Fitting a nanobody to an arginine-rich helical surface

How does a binder hold a surface that is both charged and greasy? The site on this RNA-binding protein is mostly helical, with flexible, positively charged arginines beside small hydrophobic side chains. A nanobody has to accommodate both, and repay the cost of stripping water from any charge it buries.

Target: MATQKFMGRNQLVARLGAQVGSPEKATAILKARGDMDASGALTSKGKKRDSMTAAERAKDRAARASGKSPAKFSYNPKTNTAKLKGF

Starting nanobody: QVQLQESGGGLVQAGDSLRLSCAASGRTFLLVIMGWFRQAPGKEREFVAGIFANGKNIHYADFVKGRFTISRDNVKNTVYLQMNSLKPEDTAVYYCAASTENIIDFTEDDFDYWGQGTQVTVSS

Computed backbone of the complex, before any changes:
């Protein structure tokens, strides 16, 4: 039924802040990795990454490595990897 | 840019302990997770342990079974892997790795920066 698609900017900053030690450091990291713009809003990349499942992350990794669309990959939950469909 | 340098590998006997170190330099403020992978001959690289920048959120692979402990020195930007009760099957090249991402599955593709590796050899 419902799948959490977006954590939201404030919740993402709070979670990362707890993991790195402060919300200020979290904000600096998010900006540096392109997930947050200079105004403090999430970019398209930041929103997309925030909503990914394990399968989507695996396909994204394989897509970046190959230059192909993530839609071309199938997910293997046993290995947490994605391979081109038909292989 | 971030550089990782491992140290502390070597040849030991089964049952011995060894402590690996990984010093991070460069833009270390970017690092959300640091950790260790290992690769035995003929095998795929596998996750061993990871620690978040807060020094408190820690993850271990199941095979560790309490024998290894990861820790972090926040002042030195250095992460340690204390390996106790070593077995011949722990023989591998151990790689320090670091990620700028906080939502990850601890696979090698989740890690952006890698050291050159340090050999650990455990003789029976």
């Amino acid at each position: 039924m419902a799948t959490q698609k977006f954590m939201g900017r404030n919740q993402l900053v709070a979670r990362l802040g707890a993991q790195v030690g402060s919300p200020e450091k979290a904000t600096a990291i998010l900006k540096a990795r392109g997930d947050m713009d200079a105004s403090g809003a999430l970019t398209s990349k930041g929103k997309k990454r925030d909503s990914m499942t394990a399968a989507e992350r695996a396909k994204d990794r394989a897509a970046r490595a190959s230059g192909k669309s993530p839609a071309k990959f199938s997910y293997n939950p046993k290995t947490n990897t994605a391979k081109l469909k038909g292989f | 840019q971030v550089q990782l340098q491992e140290s502390g590998g070597g040849l030991v006997q089964a049952g011995d302990s060894l402590r690996l170190s990984c010093a991070a330099s460069g833009r270390t403020f970017l690092l959300v997770i640091m950790g260790w992978f290992r690769q035995a001959p003929g095998k795929e690289r596998e996750f061993v342990a990871g620690i978040f920048a807060n020094g408190k959120n820690i993850h271990y692979a199941d095979f560790v079974k309490g024998r290894f402990t990861i820790s972090r020195d926040n002042v030195k930007n250095t992460v340690y892997l204390q390996m106790n009760s070593l077995k011949p099957e722990d023989t591998a090249v151990y790689y320090c790795a670091a990620s700028t991402e906080n939502i990850i599955d601890f696979t090698e593709d989740d890690f952006d920066y890698w050291g050159q590796g340090t050999q650990v050899t455990v003789s029976s």

Every structure and effect on binding here is computed, not measured. Numbering is sequential along each chain rather than by an antibody scheme.

At the start, the binder's CDR1 loop rests on target L16, V20 and I29, CDR2 meets target Q19, and CDR3 lies among the arginines. Each step makes substitutions in the parent, the best design so far.

Step 1 is L30->F/D109->L. Binder L30 grazes target I29 and A32, and D109 lies against target R61. The pair shifts predicted binding unfavorably. No reliable pose emerges, so the cause is unclear, and the starting design remains the parent.

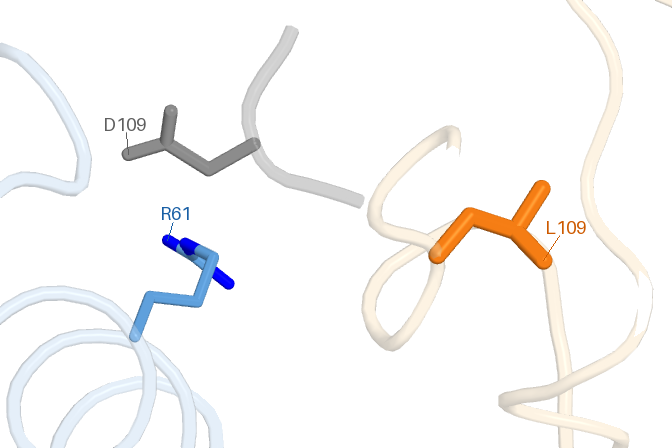
D109->L near target R61, overlaid on the parent's pose, with the old side chain gray, the new one orange and target residues blue. Throughout, dashed lines are the polar contacts of just the one model drawn; the description keeps to bonds found in a majority of the models.

Step 2 is E101->D/I103->E, both in CDR3. E101 forms salt bridges with target R33 and R49 but sits near the like charge of target D35, while I103 leans on target R15. The variant's predicted affinity comes out far ahead, and it becomes the parent.

D101 keeps its predecessor's salt bridges, adds target R64 and no longer crowds D35. E103 pairs with target R15, R57 and R61, and its backbone hydrogen-bonds to R64. Binder D105 moves from R57 to R61. The gain probably comes from fitting carboxylates among the arginines, though the two substitutions' shares cannot be separated.

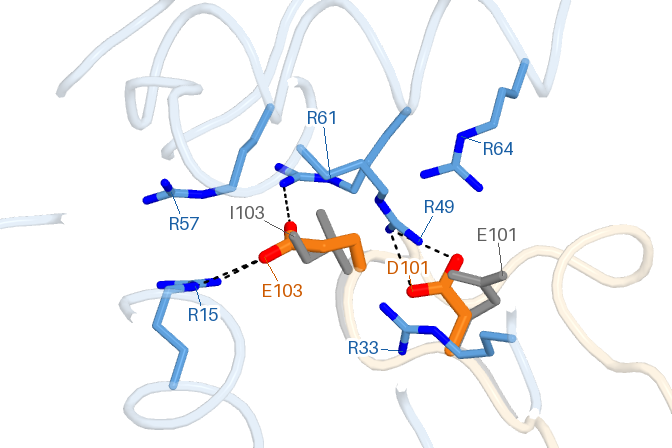
E101->D/I103->E among target R15, R33, R49, R57, R61 and R64, with the old binder overlaid on the new pose.

Step 3 is T100->V/N102->D/D109->G. Binder T100 hydrogen-bonds to target R33 through its backbone, N102 touches target L16 and hydrogen-bonds to Q19 and R33, and D109 now has no steady partner. Together the changes make for a worse predicted binder. D102 gains a salt bridge to R33 but leaves Q19, and E103 no longer lies against R57 and R61, which may outweigh the new pairing.

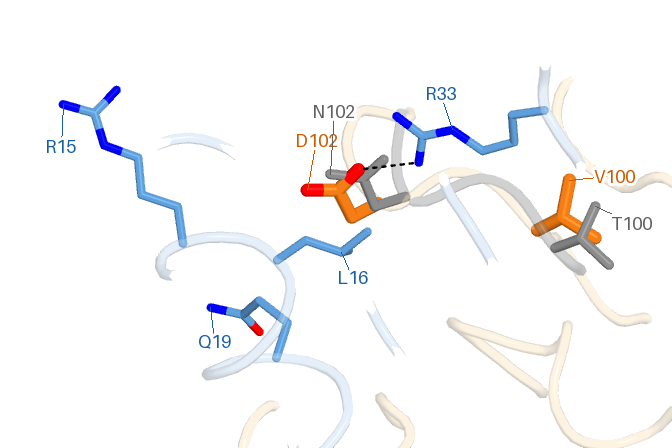
T100->V/N102->D beside target R15, L16, Q19 and R33.

Step 4 tries T100->V/N102->D alone, changing the same neighbors of target R33. Its computed binding is judged worse than the parent's. Both hydrogen bonds to R33 go, as does D101's salt bridge to target R64. The pair is therefore unfavorable even without glycine at 109.

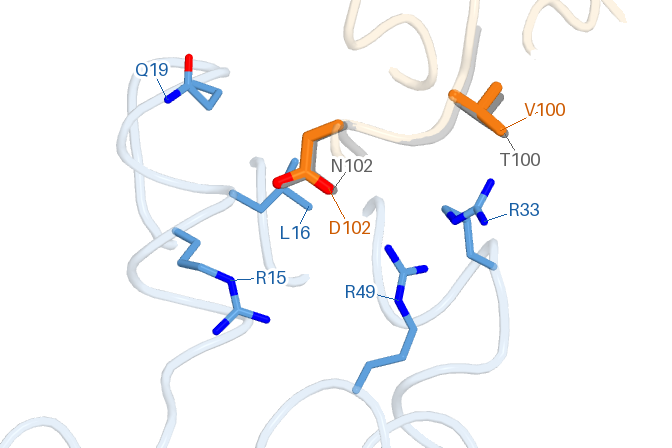
T100->V/N102->D with target R15, L16, Q19, R33 and R49.

Step 5 is T100->Q/E103->A/I104->D. T100 bonds to target R33, E103 engages R15, R57 and R61, and I104 only brushes R61. The result is predicted to be a far poorer binder, with no dependable pose. Losing the glutamate is a plausible cause, and an acid next door evidently does not rescue this combination.

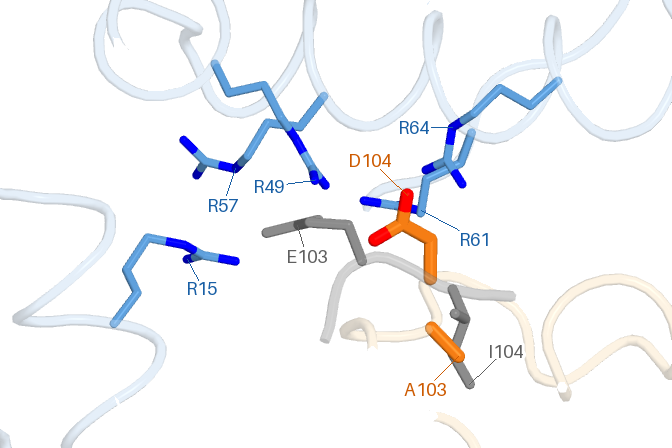
E103->A/I104->D overlaid on the parent's pose, near target R15, R49, R57, R61 and R64.

Step 6, F29->W/F52->E, replaces the binder rings that rest on target A28 and Q19, respectively. Modelled binding shifts unfavorably. W29 extends to target I29 and E52 hydrogen-bonds to Q19, but binder A53 loses its backbone bond to Q19 and N54 its bond to target A18. The new contacts may not repay this loosening of CDR2.

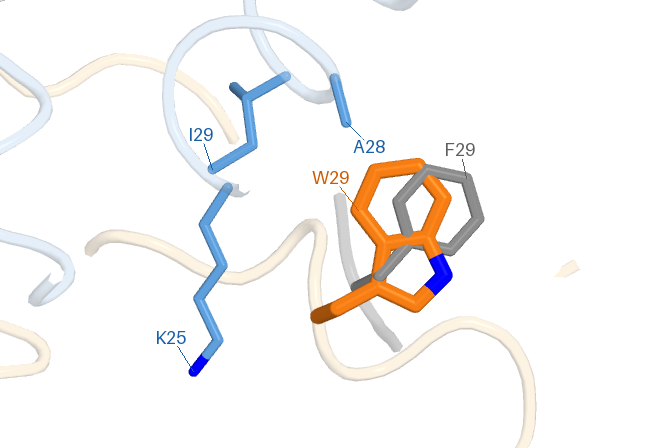
F29->W beside target K25, A28 and I29.

Step 7 is F52->Y/T100->V/N102->D, changing the ring on target Q19 along with the CDR3 residues bonded to R33. Predicted affinity falls behind the parent's. Y52 still rests on Q19 and D102 pairs with R33, but E103 loses target R61. With the unfavorable pair from step 4 aboard, this says little about tyrosine itself.

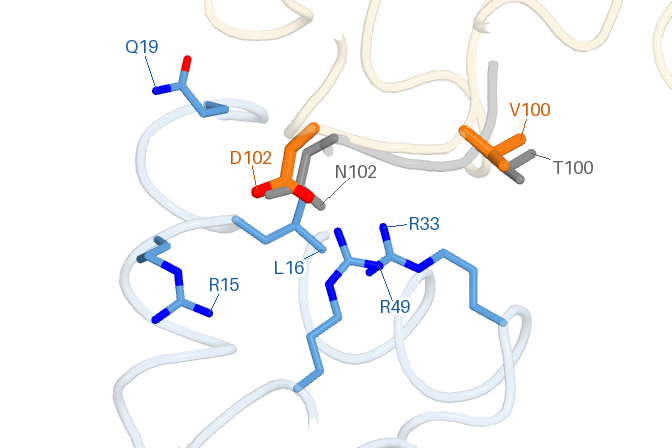
T100->V/N102->D near target R15, L16, Q19, R33 and R49.

Step 8 is F29->Y/L30->R/D101->S. Binder F29 touches target A28, L30 skims I29 and A32, and D101 pairs with R33, R49 and R64. These changes make for a much worse predicted binder, and the model settles on no clear pose. Removing an acid while adding an arginine probably suits this positive surface badly.

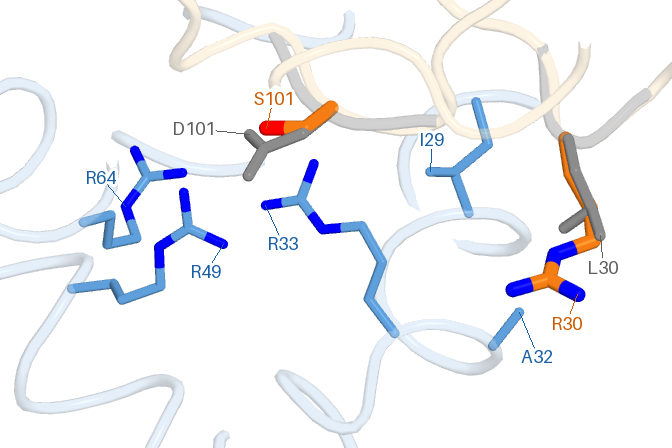
L30->R/D101->S overlaid on the parent's pose, near target I29, A32, R33, R49 and R64.

Step 9 is F52->Y/A53->Y/D101->G. F52 and A53 lie against target Q19 and V20, while D101 holds its arginines. Computed binding is judged far worse. Y53 reaches target K25 but lacks alanine's backbone bond to Q19, and G101 scarcely meets R33. Extra aromatic surface seems a poor trade for the lost polar contacts.

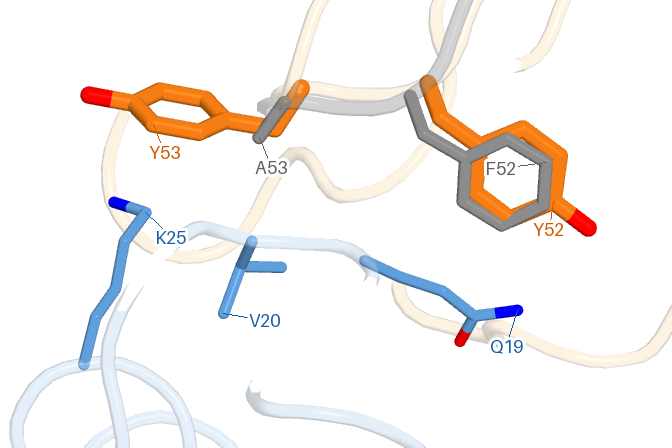
F52->Y/A53->Y beside target Q19, V20 and K25.

Step 10 is L31->I/D105->N/T107->S. Of these binder residues, only D105 has a steady contact, pairing with target R61. The variant is expected to bind more weakly than the parent. N105 hydrogen-bonds to R61 and the backbone of target A82, while D101 loses R64. A neutral amide may hold this region less well than a carboxylate, though the change is not isolated.

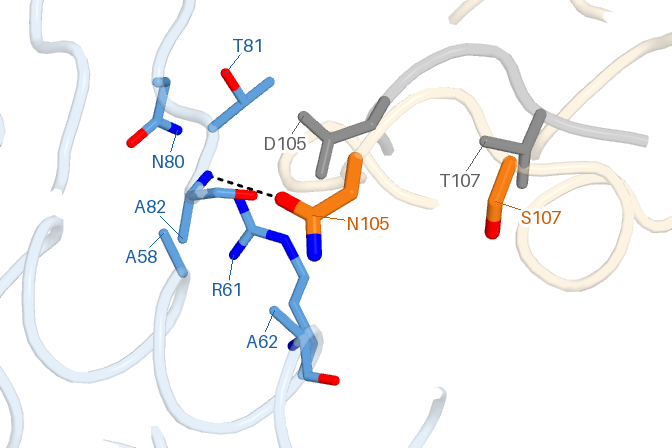
D105->N/T107->S near target A58, R61, A62, N80, T81 and A82.

Step 11 is V32->W/D105->Q. Binder V32 nestles against target L16, V20 and I29, and D105 pairs with R61. Predicted binding shifts sharply for the worse, leaving no trustworthy pose. Tryptophan may be too large for the hydrophobic patch, and glutamine also removes a charge.

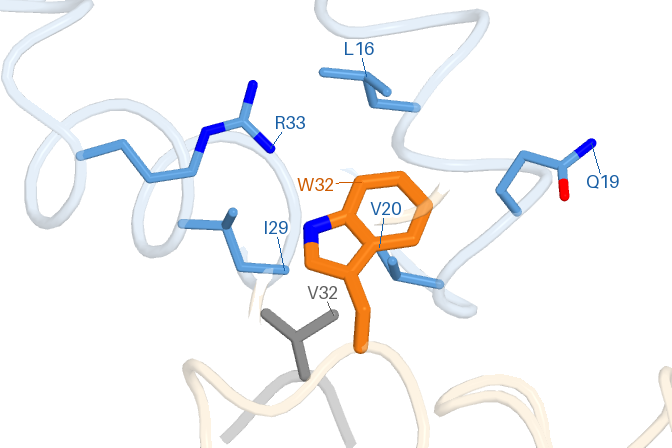
V32->W near target L16, Q19, V20, I29 and R33.

Step 12 is A53->N/D101->G/I104->Q. A53 contacts target Q19 and V20, D101 bridges R33, R49 and R64, and I104 grazes R61. Modelled affinity comes out far behind. Without a credible pose the reason is uncertain, but the missing aspartate, shared with steps 8 and 9, is a suspect.

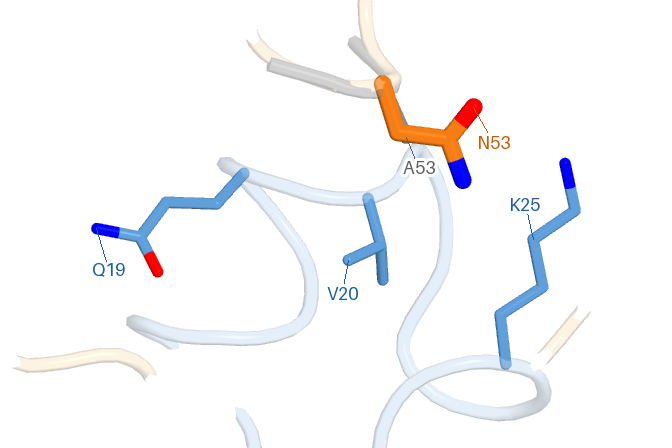
A53->N near target Q19, V20 and K25.

Step 13 is F52->W/I104->P, at binder positions that lean on target Q19 and lightly touch R61. The pair makes for a far worse predicted binder, with no convincing pose. The larger ring might crowd CDR2, or proline might distort the backbone between E103 and D105.

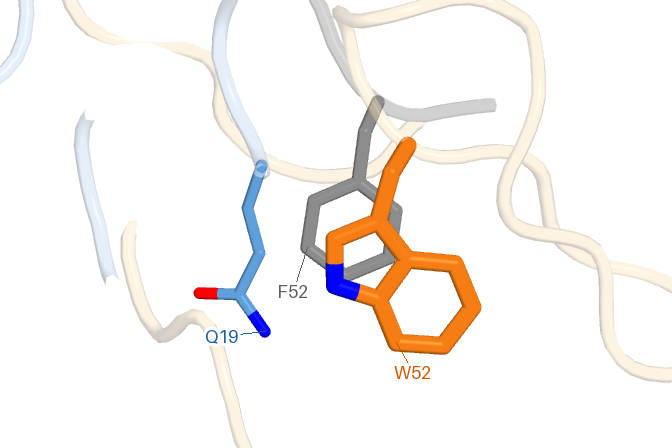
F52->W beside target Q19.

Step 14 is D101->L/E103->D, altering the acids that between them engage target R15, R33, R49, R57, R61 and R64. Computed binding is judged far worse. L101 lies against R33 and R49 without offsetting their charge, and D103 pairs only with R49. The shorter acid may lack the necessary reach, or may be drawn toward the arginine that D101 left unpaired.

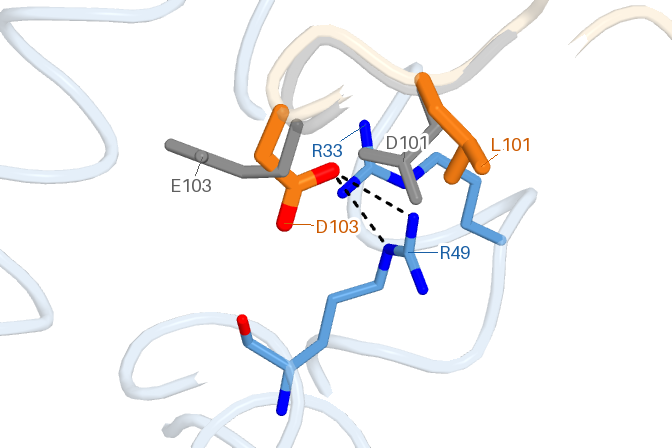
D101->L/E103->D with target R33 and R49, the old binder overlaid on the new pose.

Step 15, V32->I/D101->G/E103->Q, changes those same acids and the valine on target L16, V20 and I29. The outcome is a far poorer predicted binder. I32 keeps valine's partners, but G101 makes only glancing contact and Q103 merely rests on target R15. Glutamine has nearly glutamate's shape, so lost charge is a likely explanation.

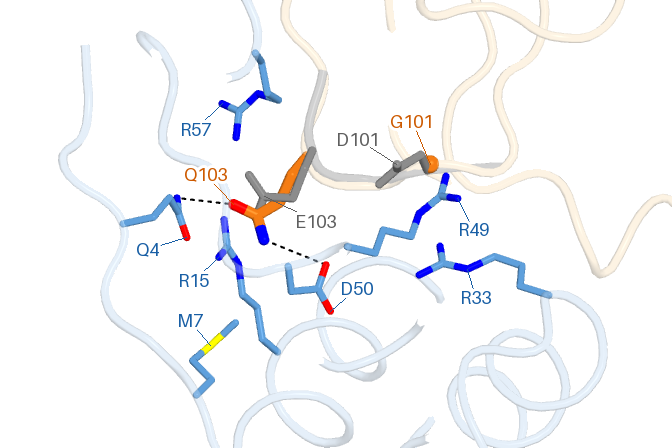
D101->G/E103->Q near target R15, R33, R49, D50 and R57, with the old binder overlaid on the new pose.

Step 16 is E103->I/D109->G, replacing the partner of target R15, R57 and R61 and an aspartate with no steady contact. Predicted binding shifts unfavorably. I103 lies on target D50 and R57, G109 makes backbone bonds to R61 and T79, and D101 trades R33 and R64 for R61. This rearrangement apparently falls short of replacing the glutamate's salt bridges.

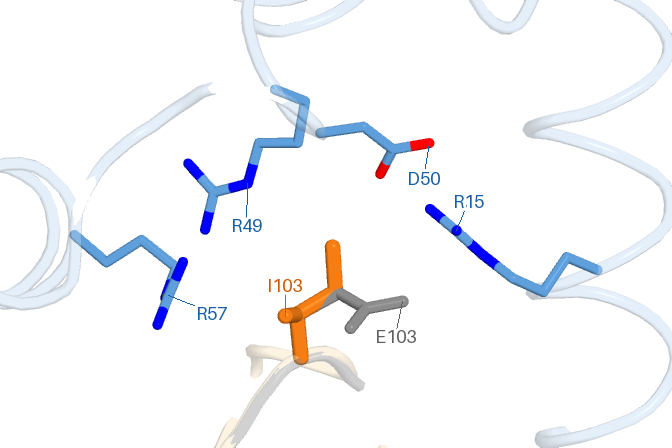
E103->I near target R15, R49, D50 and R57, with the old binder overlaid on the new pose.

Step 17 is L30->V/A53->L/T100->Y. Binder L30 brushes target I29 and A32, A53 sits against Q19 and V20, and T100 bonds to R33. Predicted affinity comes out far behind, and no pose is well supported. All the acids remain, so added bulk at 53 or 100 is a reasonable guess.

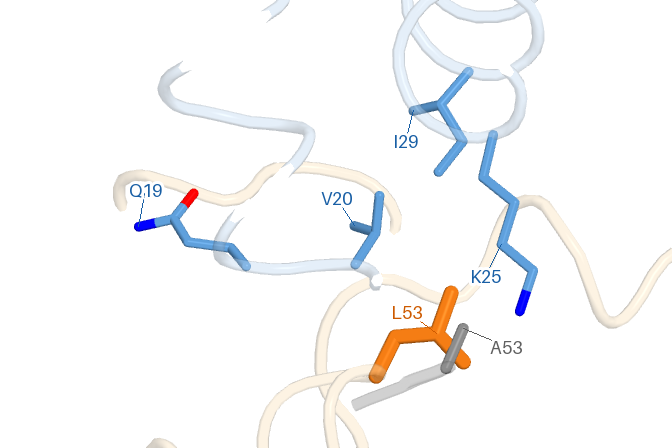
A53->L near target Q19, V20, K25 and I29.

Step 18 is I33->V/N102->D/D109->G. Binder I33 and D109 have no steady target contacts, while N102 touches target L16 and bonds to Q19 and R33. The combination makes for a better predicted binder and becomes the parent.

D102 lies against L16 and Q19 without a salt bridge, G109 skims target R64 and A65, and V33 has no steady partner. Elsewhere, binder F29 gains target A32 and binder N57 hydrogen-bonds to Q19. These contacts do not clearly explain the gain. Step 3 shared two of the substitutions, so keeping T100, introducing V33, or both appear to matter.

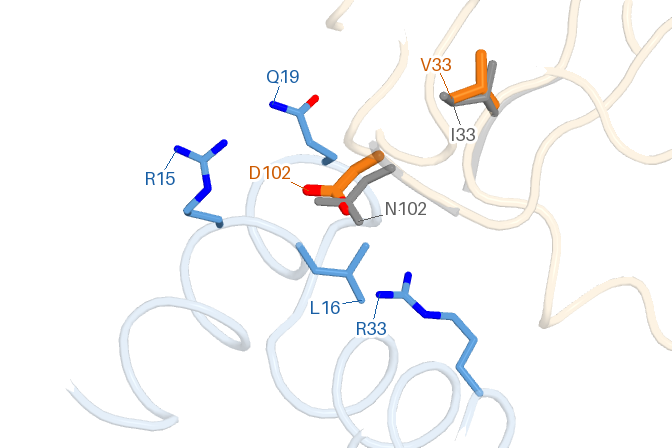
I33->V/N102->D with target R15, L16, Q19 and R33.

Step 19 is L30->M/V32->I/G109->K. Binder L30 grazes target I29 and A32, V32 rests on L16, V20 and I29, and G109 skims R64 and A65. Computed binding is judged far worse than the new parent's. M30 reaches target A32 and R33, I32 keeps valine's partners and K109 touches A65, but D101 loses its salt bridge to R33. Methionine may disturb that pairing, and lysine brings positive charge toward a positive surface.

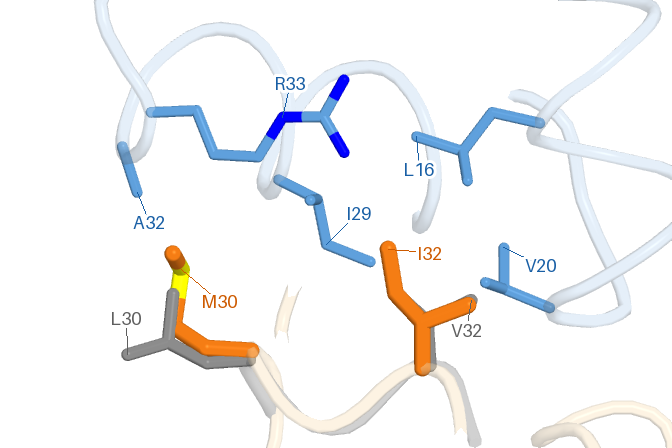
L30->M/V32->I beside target L16, V20, I29, A32 and R33.

The best design overall is the one from step 18, carrying I33->V/E101->D/N102->D/I103->E/D109->G. It is predicted to bind far better than the start, and its interface is modelled with confidence.

Final nanobody: QVQLQESGGGLVQAGDSLRLSCAASGRTFLLVVMGWFRQAPGKEREFVAGIFANGKNIHYADFVKGRFTISRDNVKNTVYLQMNSLKPEDTAVYYCAASTDDEIDFTEGDFDYWGQGTQVTVSS

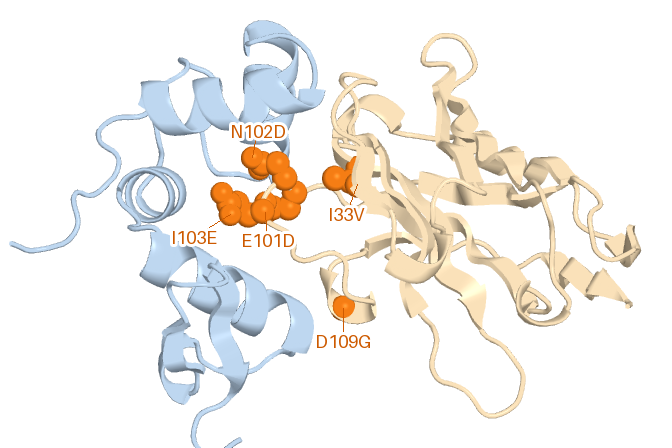
The final complex, with the target pale blue, the binder pale orange and side chains that differ from the start as orange spheres.

The predictions favor well-placed acids in CDR3 above all: aspartate at binder position 101 for target R33, R49 and R64, glutamate at 103 for R15, R57 and R61, and aspartate at 105 for R61. Threonine is the preferred residue at 100. Aspartate at 102 and glycine at 109 help only as part of one combination, alongside T100 and V33.

Away from the arginines, the predictions favor a modest, close fit. Binder V32 covers target L16, V20 and I29, and F29 rests on A28 and A32. Around target Q19, F52 supplies a ring, while small A53 and polar N54 supply backbone hydrogen bonds.

The changes to avoid are removing the acids at 101, 103 or 105, enlarging 32, 53 or 100, and adding positive charge. Each was tested only alongside other substitutions, so these are patterns in the predictions rather than proven rules for single residues.